# Reading a nanobody interface, one mutation at a time

The target is a gamma-glutamylcyclotransferase AIG2-like domain-containing protein from Paenibacillus sp. YN15, and the binder is a nanobody of 120 residues. Every structure and binding effect here comes from computation, so treat each as a plausible estimate that nobody has measured.

Target sequence: MHHSPSRAYTMIRAEVCTDSYSAAGGIMGYYYLFSYGTFIDREVQHILFGRNVTVGAAVLPGYSRFAAEDGYYYVLPAPGCCVKGELLCLSADDLVVADLWEDVPKYVRALKTVLRENGTAVTAYVYCRSNPQARKPAPPGTLAAIPRSRVIAAAKELAAELSPGDRR

Starting nanobody: EVQLVESGGGLVQAGGSLRLSCAASGFGVGTIGRTWYRQAPGKEREWVAAIFTEDLTFYADSVKGRFTISRDNSKNTVYLQMNSLKPEDTAVYYCNVFDGDENGEIEEYWGQGTQVTVSS

Predicted complex (target, then binder):
Amino acid sequence: MHHSPSRAYTMIRAEVCTDSYSAAGGIMGYYYLFSYGTFIDREVQHILFGRNVTVGAAVLPGYSRFAAEDGYYYVLPAPGCCVKGELLCLSADDLVVADLWEDVPKYVRALKTVLRENGTAVTAYVYCRSNPQARKPAPPGTLAAIPRSRVIAAAKELAAELSPGDRR
Amino acid sequence: EVQLVESGGGLVQAGGSLRLSCAASGFGVGTIGRTWYRQAPGKEREWVAAIFTEDLTFYADSVKGRFTISRDNSKNTVYLQMNSLKPEDTAVYYCNVFDGDENGEIEEYWGQGTQVTVSS
Repeated sequence: MHHSPSRAYTMIRAEVCTDSYSAAGGIMGYYYLFSYGTFIDREVQHILFGRNVTVGAAVLPGYSRFAAEDGYYYVLPAPGCCVKGELLCLSADDLVVADLWEDVPKYVRALKTVLRENGTAVTAYVYCRSNPQARKPAPPGTLAAIPRSRVIAAAKELAAELSPGDRR
Repeated sequence: EVQLVESGGGLVQAGGSLRLSCAASGFGVGTIGRTWYRQAPGKEREWVAAIFTEDLTFYADSVKGRFTISRDNSKNTVYLQMNSLKPEDTAVYYCNVFDGDENGEIEEYWGQGTQVTVSS
């Protein structure tokens, strides 16, 4: 018989992506990442990962989103709040690129429970800033506090470093 | 101690409207999120709509444009306004709430359900 449905089950383990969009039926080595910032941008995704990796809208409960002095966003615990974002499905190789973009260890991946738009729970990686600074709220509907053209240029610069001709 | 009570269901003719309510006690309405699910006889439970903090709303494709989820924090109540009802909308409607803490634990509470019957 079923367990009581009154308790959400939280598992501190990475989930393998099972969405058909991302990995042709959930092939091993694909993982969920919840993004609240620049990875949501479709052009950034294409530049860094070579494809659209978004699988759906999601929220990170119990957090709020803030702007750092460098114009990138980060999250901190905030009971009663949530952060709007998107779930991405990334391979292990994509996660290496994501770590470089997030300038690890300035941001580090941590596993958090996120909620899909229908309320179902998913364990996903979330990049959290290691040394948070001023708590300036991030304006809703924006992906960074620096111009989009600069984000795109930075993504292109990183991509060029990753494929110096021998990666083809 | 956390209780959810749905109300507002009933019998309605196709094309009609109903407004469901989900009154909560034991916690605040805007803590994390509130959802509506429905289950027709012999079918799996189906998500309908969600409202999260800051009035962030989502809808299943089958109800977009016809249903509206909203909340009244002063009454600790979430509503589902259902317009242009179809016989396919016949189901028991359940509300649910997600309550999370800073440790990432999610607790989920469900109501008892309210019957909606749409006749042709």

Residues are numbered sequentially along each chain, without an antibody numbering scheme.

How does the starting design sit? Its CDR2 lies across the target's strands: Phe52 against target Val59 and Leu115, Leu56 against Lys84, and Phe58 against Ala57 and Glu117, while Thr53 hydrogen-bonds to the backbone of target Cys82. Ile32 of CDR1 meets target Pro61.

The framework holds a target loop, with Trp47 against Glu117 and Asn118, and Tyr37 hydrogen-bonded to the Asn118 backbone. From CDR3, Phe98 reaches target Leu115 and Gly119, Ile106 touches Thr113, and Glu107 forms a salt bridge with Arg7.

Each mutant is built on the baseline, the leading design at that moment, and judged against it. Mutations always refer to the nanobody.

## 1. T53W

Thr53 in CDR2 hydrogen-bonds to the backbone of target Cys82. What happens when tryptophan takes its place?

Predicted affinity falls sharply, and the baseline stands. The mutant cannot be placed reliably on the target. A large indole probably does not fit where a small polar residue approaches the target's main chain so closely.

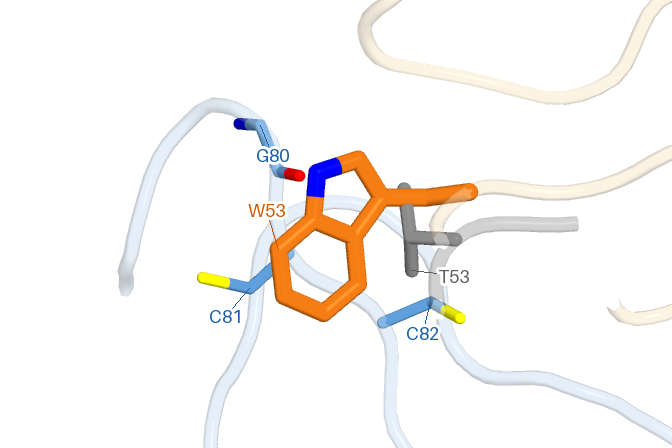
T53W, with the old side chain in gray, the new one in orange, and target Gly80, Cys81 and Cys82 in blue. Dashes in these pictures mark polar contacts in a single prediction; the text follows the consensus of the predictions, so the two can differ.

## 2. F58Y

Phe58, also in CDR2, rests against target Ala57 and Glu117. How much difference can one added hydroxyl make?

The mutant is predicted to bind worse and is set aside. Its position on the target becomes uncertain, leaving no trustworthy contacts to inspect. Perhaps the ring's tip has neither room nor a partner for a hydroxyl.

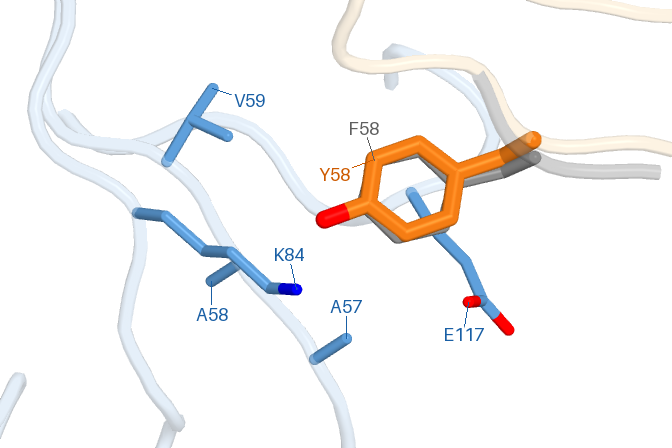
F58Y beside target Ala57, Ala58, Val59, Lys84 and Glu117.

## 3. F58S

What if the ring that touches target Ala57 and Glu117 gives way to a small serine?

This mutation is predicted to be neutral, so Phe58 stays. Ser58 hydrogen-bonds to the backbone of target Glu117, and the nanobody settles differently. Ile32 moves from target Pro61 to Gly80, Phe52 gains Gly119, and Trp47 leaves Glu117 while taking over from Tyr37 the bond to the Asn118 backbone. The new arrangement seems to compensate for the missing ring.

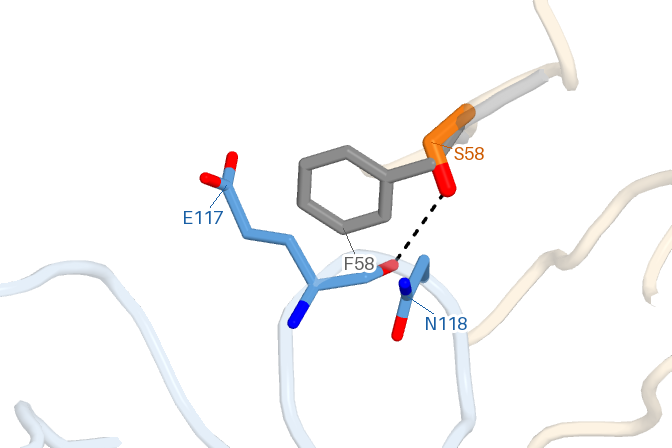
F58S near target Glu117 and Asn118, with the earlier binder superposed on the new pose.

## 4. E105Y

Glu105 in CDR3 makes no lasting contact with the target. What would a tyrosine do there?

The modelled interface deteriorates badly, and the mutation is dropped. No dependable binding arrangement emerges, and the original contacts do not explain why. Losing the charge or adding a ring might disturb the shape of CDR3.

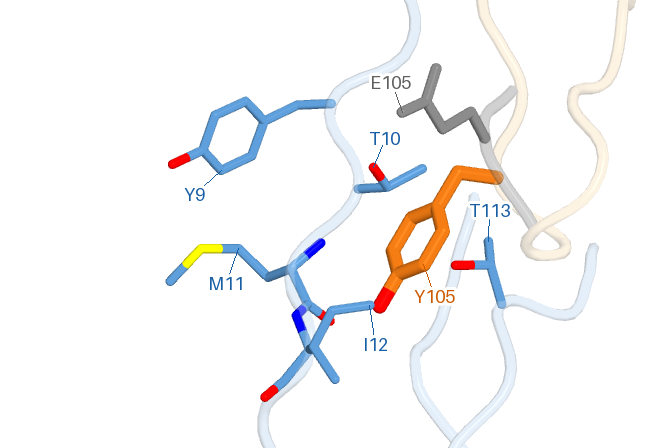
E105Y superposed on the earlier pose, with target Tyr9, Thr10, Met11, Ile12 and Thr113.

## 5. T35D

Thr35 in CDR1 only grazes target Asn118 and Gly119. How does aspartate fare at this spot?

It is predicted to be strongly deleterious, and threonine remains. Where the nanobody would sit is no longer clear. A likely cause is that binding would shield the carboxylate from water without supplying a positive partner, close to the target's acidic Glu117.

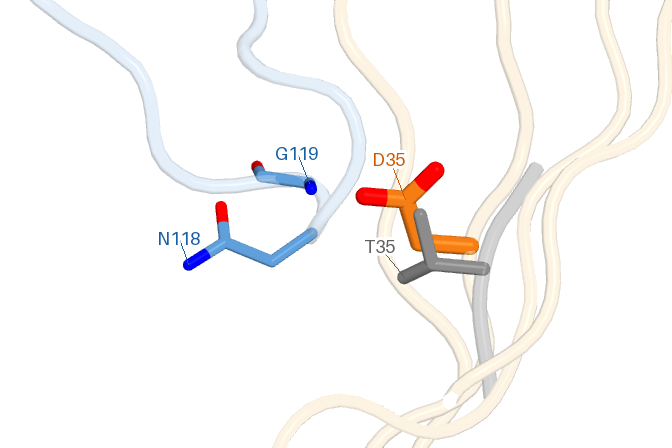
T35D next to target Asn118 and Gly119.

## 6. G100Q

Gly100 in CDR3 has no consistent contact with the target. What follows from giving it a glutamine side chain?

Predicted affinity rises substantially, and this mutant becomes the baseline. Gln100 brushes target Pro61 and Gly62, and the nanobody's Ile106 now also meets Pro61. Such light contacts hardly account for so large a gain. Replacing a flexible glycine may also steady CDR3 in a shape that suits the target.

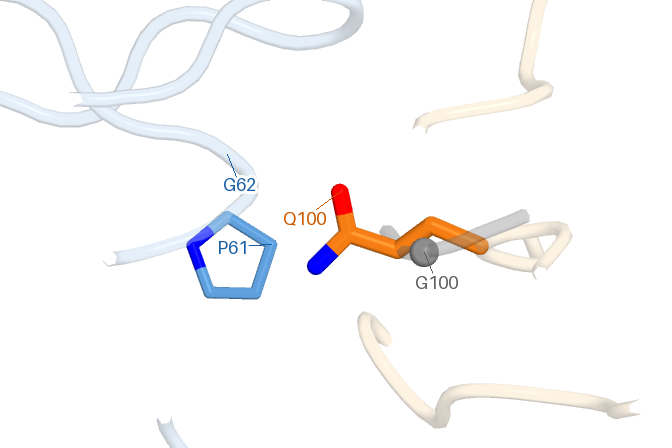
G100Q alongside target Pro61 and Gly62.

## 7. T53N

In the new baseline, Thr53 touches target Cys81 and still bonds to the Cys82 backbone. How does asparagine compare?

Predicted binding is essentially unchanged, and Thr53 is retained. Asn53 bonds to the backbone of target Gly80 instead, while Phe52 gains Glu117 and Ile106 loses Pro61. Taken with the tryptophan result, this suggests that the site accepts a compact polar residue able to reach the target's main chain.

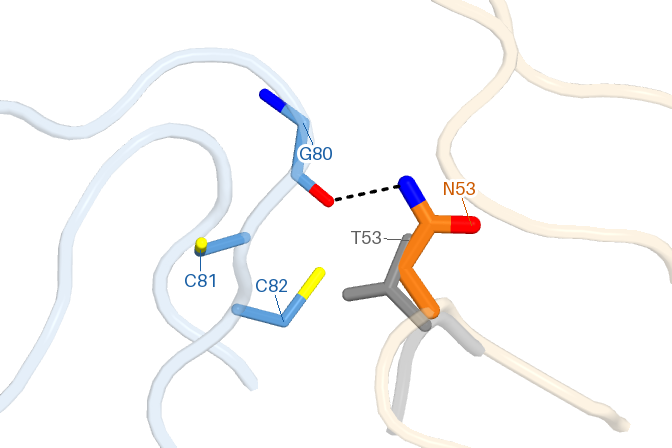
T53N with target Gly80, Cys81 and Cys82.

## 8. E107H

Glu107 in CDR3 now makes only glancing contact with target Arg7 and Ala8. What does exchanging it for histidine do?

The exchange is predicted to be neutral and is not carried forward. His107 lies against target Ala8, and Phe58 loses a contact with Val59. The salt bridge seen at the start apparently matters little in this baseline, since its acidic partner can be replaced.

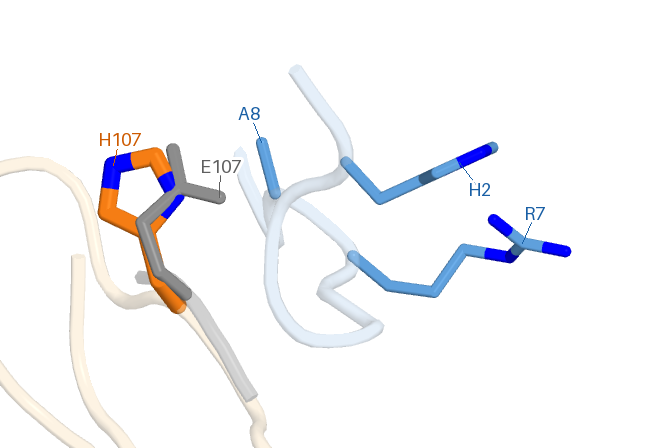
E107H near target His2, Arg7 and Ala8.

## 9. L56I

Leu56 in CDR2 sits against target Val59 and Lys84. Does it matter if the same atoms branch differently, as isoleucine?

The modelled interface improves, and L56I joins G100Q in the baseline. Ile56 keeps both contacts and adds target Cys82. Ile32 also reaches Cys82, and Thr53 gains a contact and a backbone hydrogen bond at Gly80. Branching nearer the main chain probably fits these strands more snugly and helps seat the neighbors.

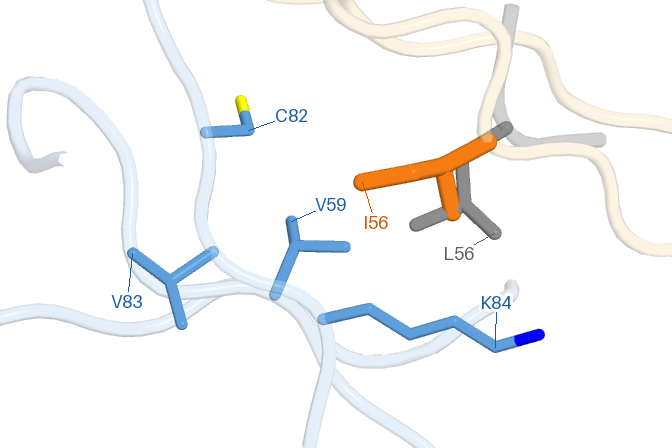
L56I against target Val59, Cys82, Val83 and Lys84.

## 10. I56Y

Ile56 covers target Val59, Cys82 and Lys84. What would the larger tyrosine make of that surface?

Predicted affinity falls, so isoleucine stays. Tyr56 keeps target Cys82 and Lys84 but misses Val59. Ile32 and Phe52 both lose Cys82, and Thr53 loses its bond to the Gly80 backbone. The ring seems to hold its neighbors away from the target.

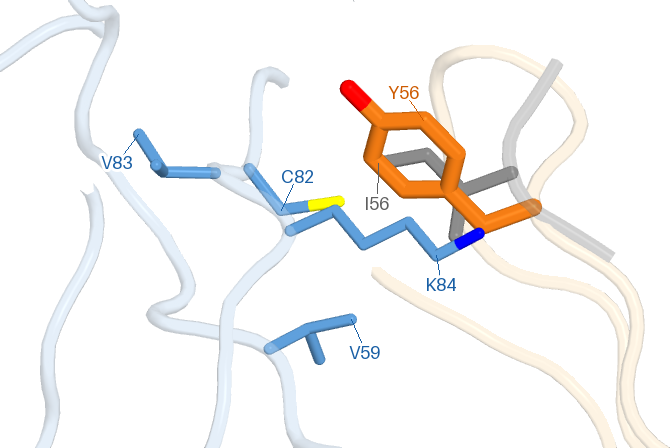
I56Y against target Val59, Cys82, Val83 and Lys84.

## 11. E105D

Glu105 still has no regular partner on the target. What if it is shortened to aspartate?

The mutant is predicted to bind about as well, and the baseline is unchanged. Asp105 makes no persistent contact either. Since aspartate is tolerated where tyrosine was not, charge or modest size may matter here, though the contacts cannot tell us which.

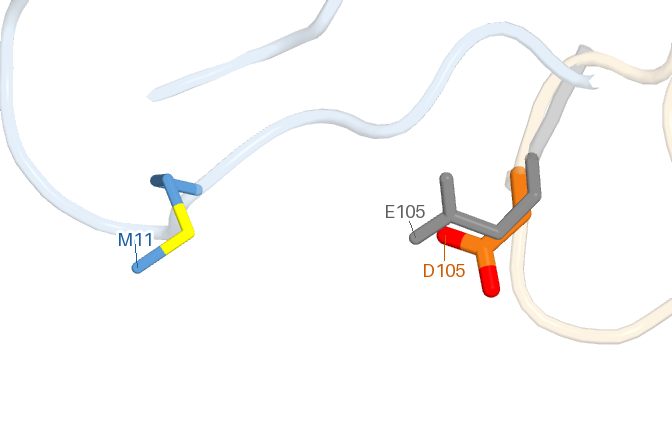
E105D with target Met11.

## 12. F98L

Phe98 in CDR3 leans on target Leu115 and Gly119. What comes of trading its ring for leucine?

The trade is predicted to be beneficial, and F98L enters the baseline. Leu98 keeps target Gly119 but no longer touches Leu115, so added contact cannot explain the gain. A smaller hydrophobic residue may simply sit with less strain against the glycine's exposed backbone.

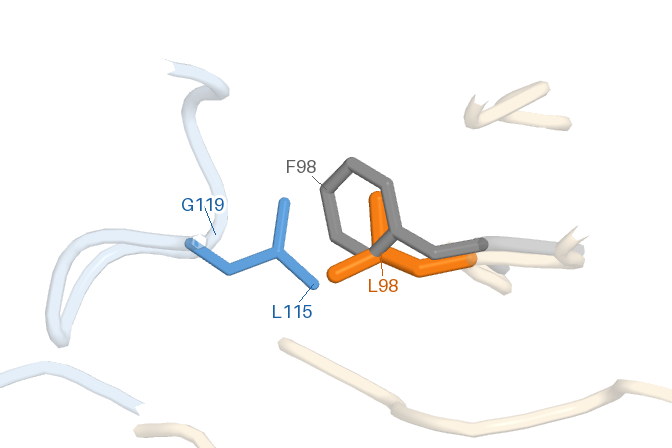
F98L beside target Leu115 and Gly119.

## 13. I32K

Ile32 in CDR1 now nestles among target Pro61, Gly80, Cys82 and Leu115. How does lysine behave in that setting?

The mutant is predicted to bind far worse and is discarded. Lys32 retains only target Pro61. Thr53 loses its Gly80 contact and its bond to the Cys82 backbone, and Ile56 loses Val59. A long, charged side chain presumably cannot fill this largely nonpolar hollow, and CDR2 loosens with it.

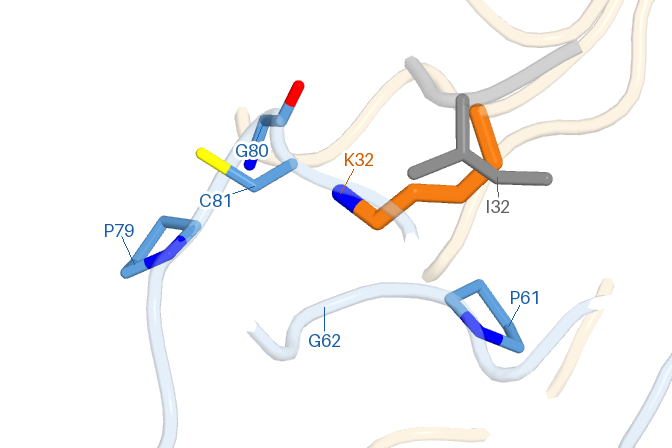
I32K near target Pro61, Gly62, Pro79, Gly80 and Cys81, with the earlier binder superposed on the new pose.

## 14. F52L

Phe52 in CDR2 spans target Val59, Cys82 and Leu115. What does a phenylalanine-to-leucine swap do at this position?

Here predicted affinity drops steeply, and Phe52 is kept. The mutant finds no well-defined placement on the target. Leucine is hydrophobic too, but probably lacks the breadth to cover all three residues.

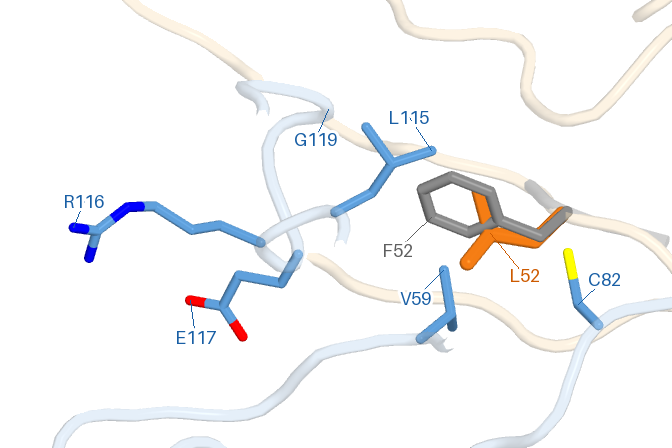
F52L superposed on the earlier pose, with target Val59, Cys82, Leu115, Arg116, Glu117 and Gly119.

## 15. F52V

Early branching distinguished isoleucine at position 56. What does valine, branched the same way, do in place of Phe52 over target Val59, Cys82 and Leu115?

It is predicted to be severely deleterious, so the baseline holds. Again the complex cannot be modelled with confidence. Both smaller aliphatic residues fall short, suggesting that this patch calls for the size or flat face of the ring.

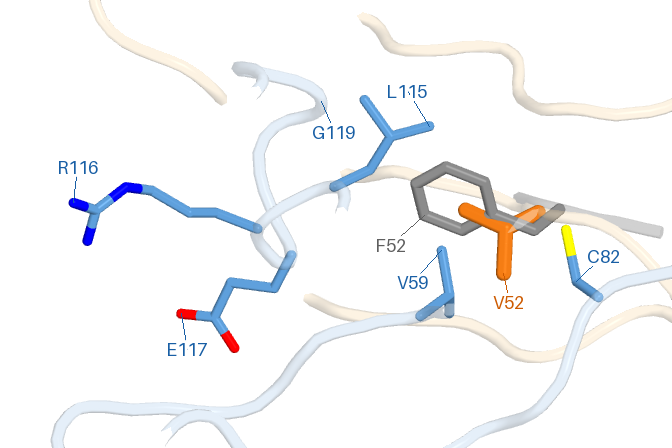
F52V superposed on the earlier pose, with target Val59, Cys82, Leu115, Arg116, Glu117 and Gly119.

## 16. I32H

Return to Ile32, among target Pro61, Gly80, Cys82 and Leu115. What about histidine, which is shorter than lysine and mostly uncharged?

The modelled interface deteriorates greatly, and isoleucine remains. The nanobody moves, leaving His32 without a stable contact. Thr53 loses its bond to the target's Cys82 backbone, Ile56 loses Cys82, and Gln100 loses Pro61. Together with lysine, this points to a site that disfavors polar side chains, charged or otherwise.

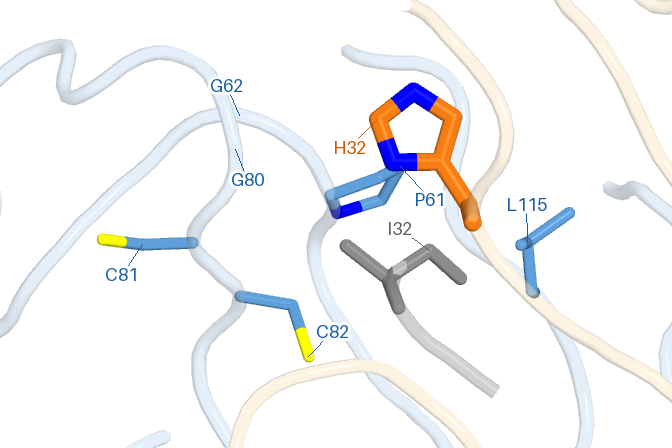
I32H with target Pro61, Gly62, Gly80, Cys81, Cys82 and Leu115.

## 17. F58M

Phe58 now contacts target Ala57, Val59, Lys84 and Glu117. How does flexible, nonpolar methionine compare?

The mutant is predicted to bind worse and is not adopted. Met58 keeps target Ala57 and Glu117 and adds Ala58, but gives up Val59 and Lys84. The plain ring probably fits this arrangement better than methionine or tyrosine, whereas serine broke even in a different arrangement.

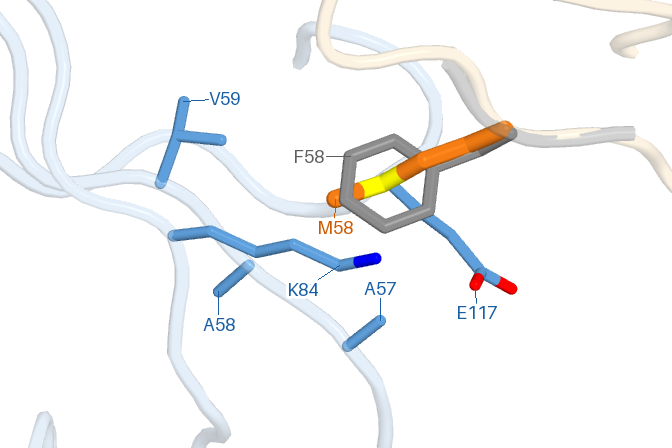
F58M beside target Ala57, Ala58, Val59, Lys84 and Glu117.

## What does this target want?

The best design carries L56I, F98L and G100Q. It is predicted to bind far better than the start, and its interface is modelled with confidence.

Final nanobody: EVQLVESGGGLVQAGGSLRLSCAASGFGVGTIGRTWYRQAPGKEREWVAAIFTEDITFYADSVKGRFTISRDNSKNTVYLQMNSLKPEDTAVYYCNVLDQDENGEIEEYWGQGTQVTVSS

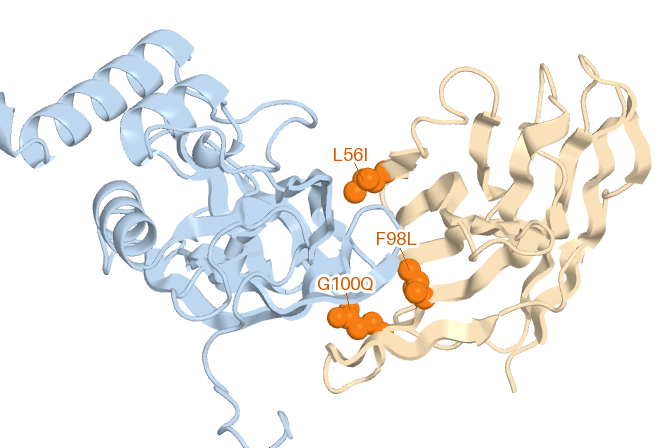
The final complex, with the target in pale blue, the nanobody in pale orange and the mutated side chains as orange spheres.

The predictions favor closely fitted nonpolar side chains over the target's Val59, Pro61, Cys82 and Leu115. On the nanobody, that means isoleucine at 32, phenylalanine at 52 and isoleucine at 56, with Phe58 extending the cover to target Ala57, Lys84 and Glu117. Position 53 suits a compact polar residue that can bond to the backbone of target Gly80 or Cys82.

In CDR3, they favor leucine at 98 against target Gly119 and glutamine at 100 beside Pro61. Ile106 ends up against target Leu115, and framework Tyr37 and Trp47 hold the Glu117–Asn118 loop, although these three positions were never varied. Position 107 tolerates histidine, and 105 accepts either acidic residue.

The predictions argue against polar side chains at 32, aspartate at 35, smaller aliphatic residues at 52, bulky rings at 53, 56 or 105, and tyrosine or methionine at 58. Fit appears to count for more than size alone: replacing phenylalanine with leucine is predicted to help at 98 and to cost heavily at 52.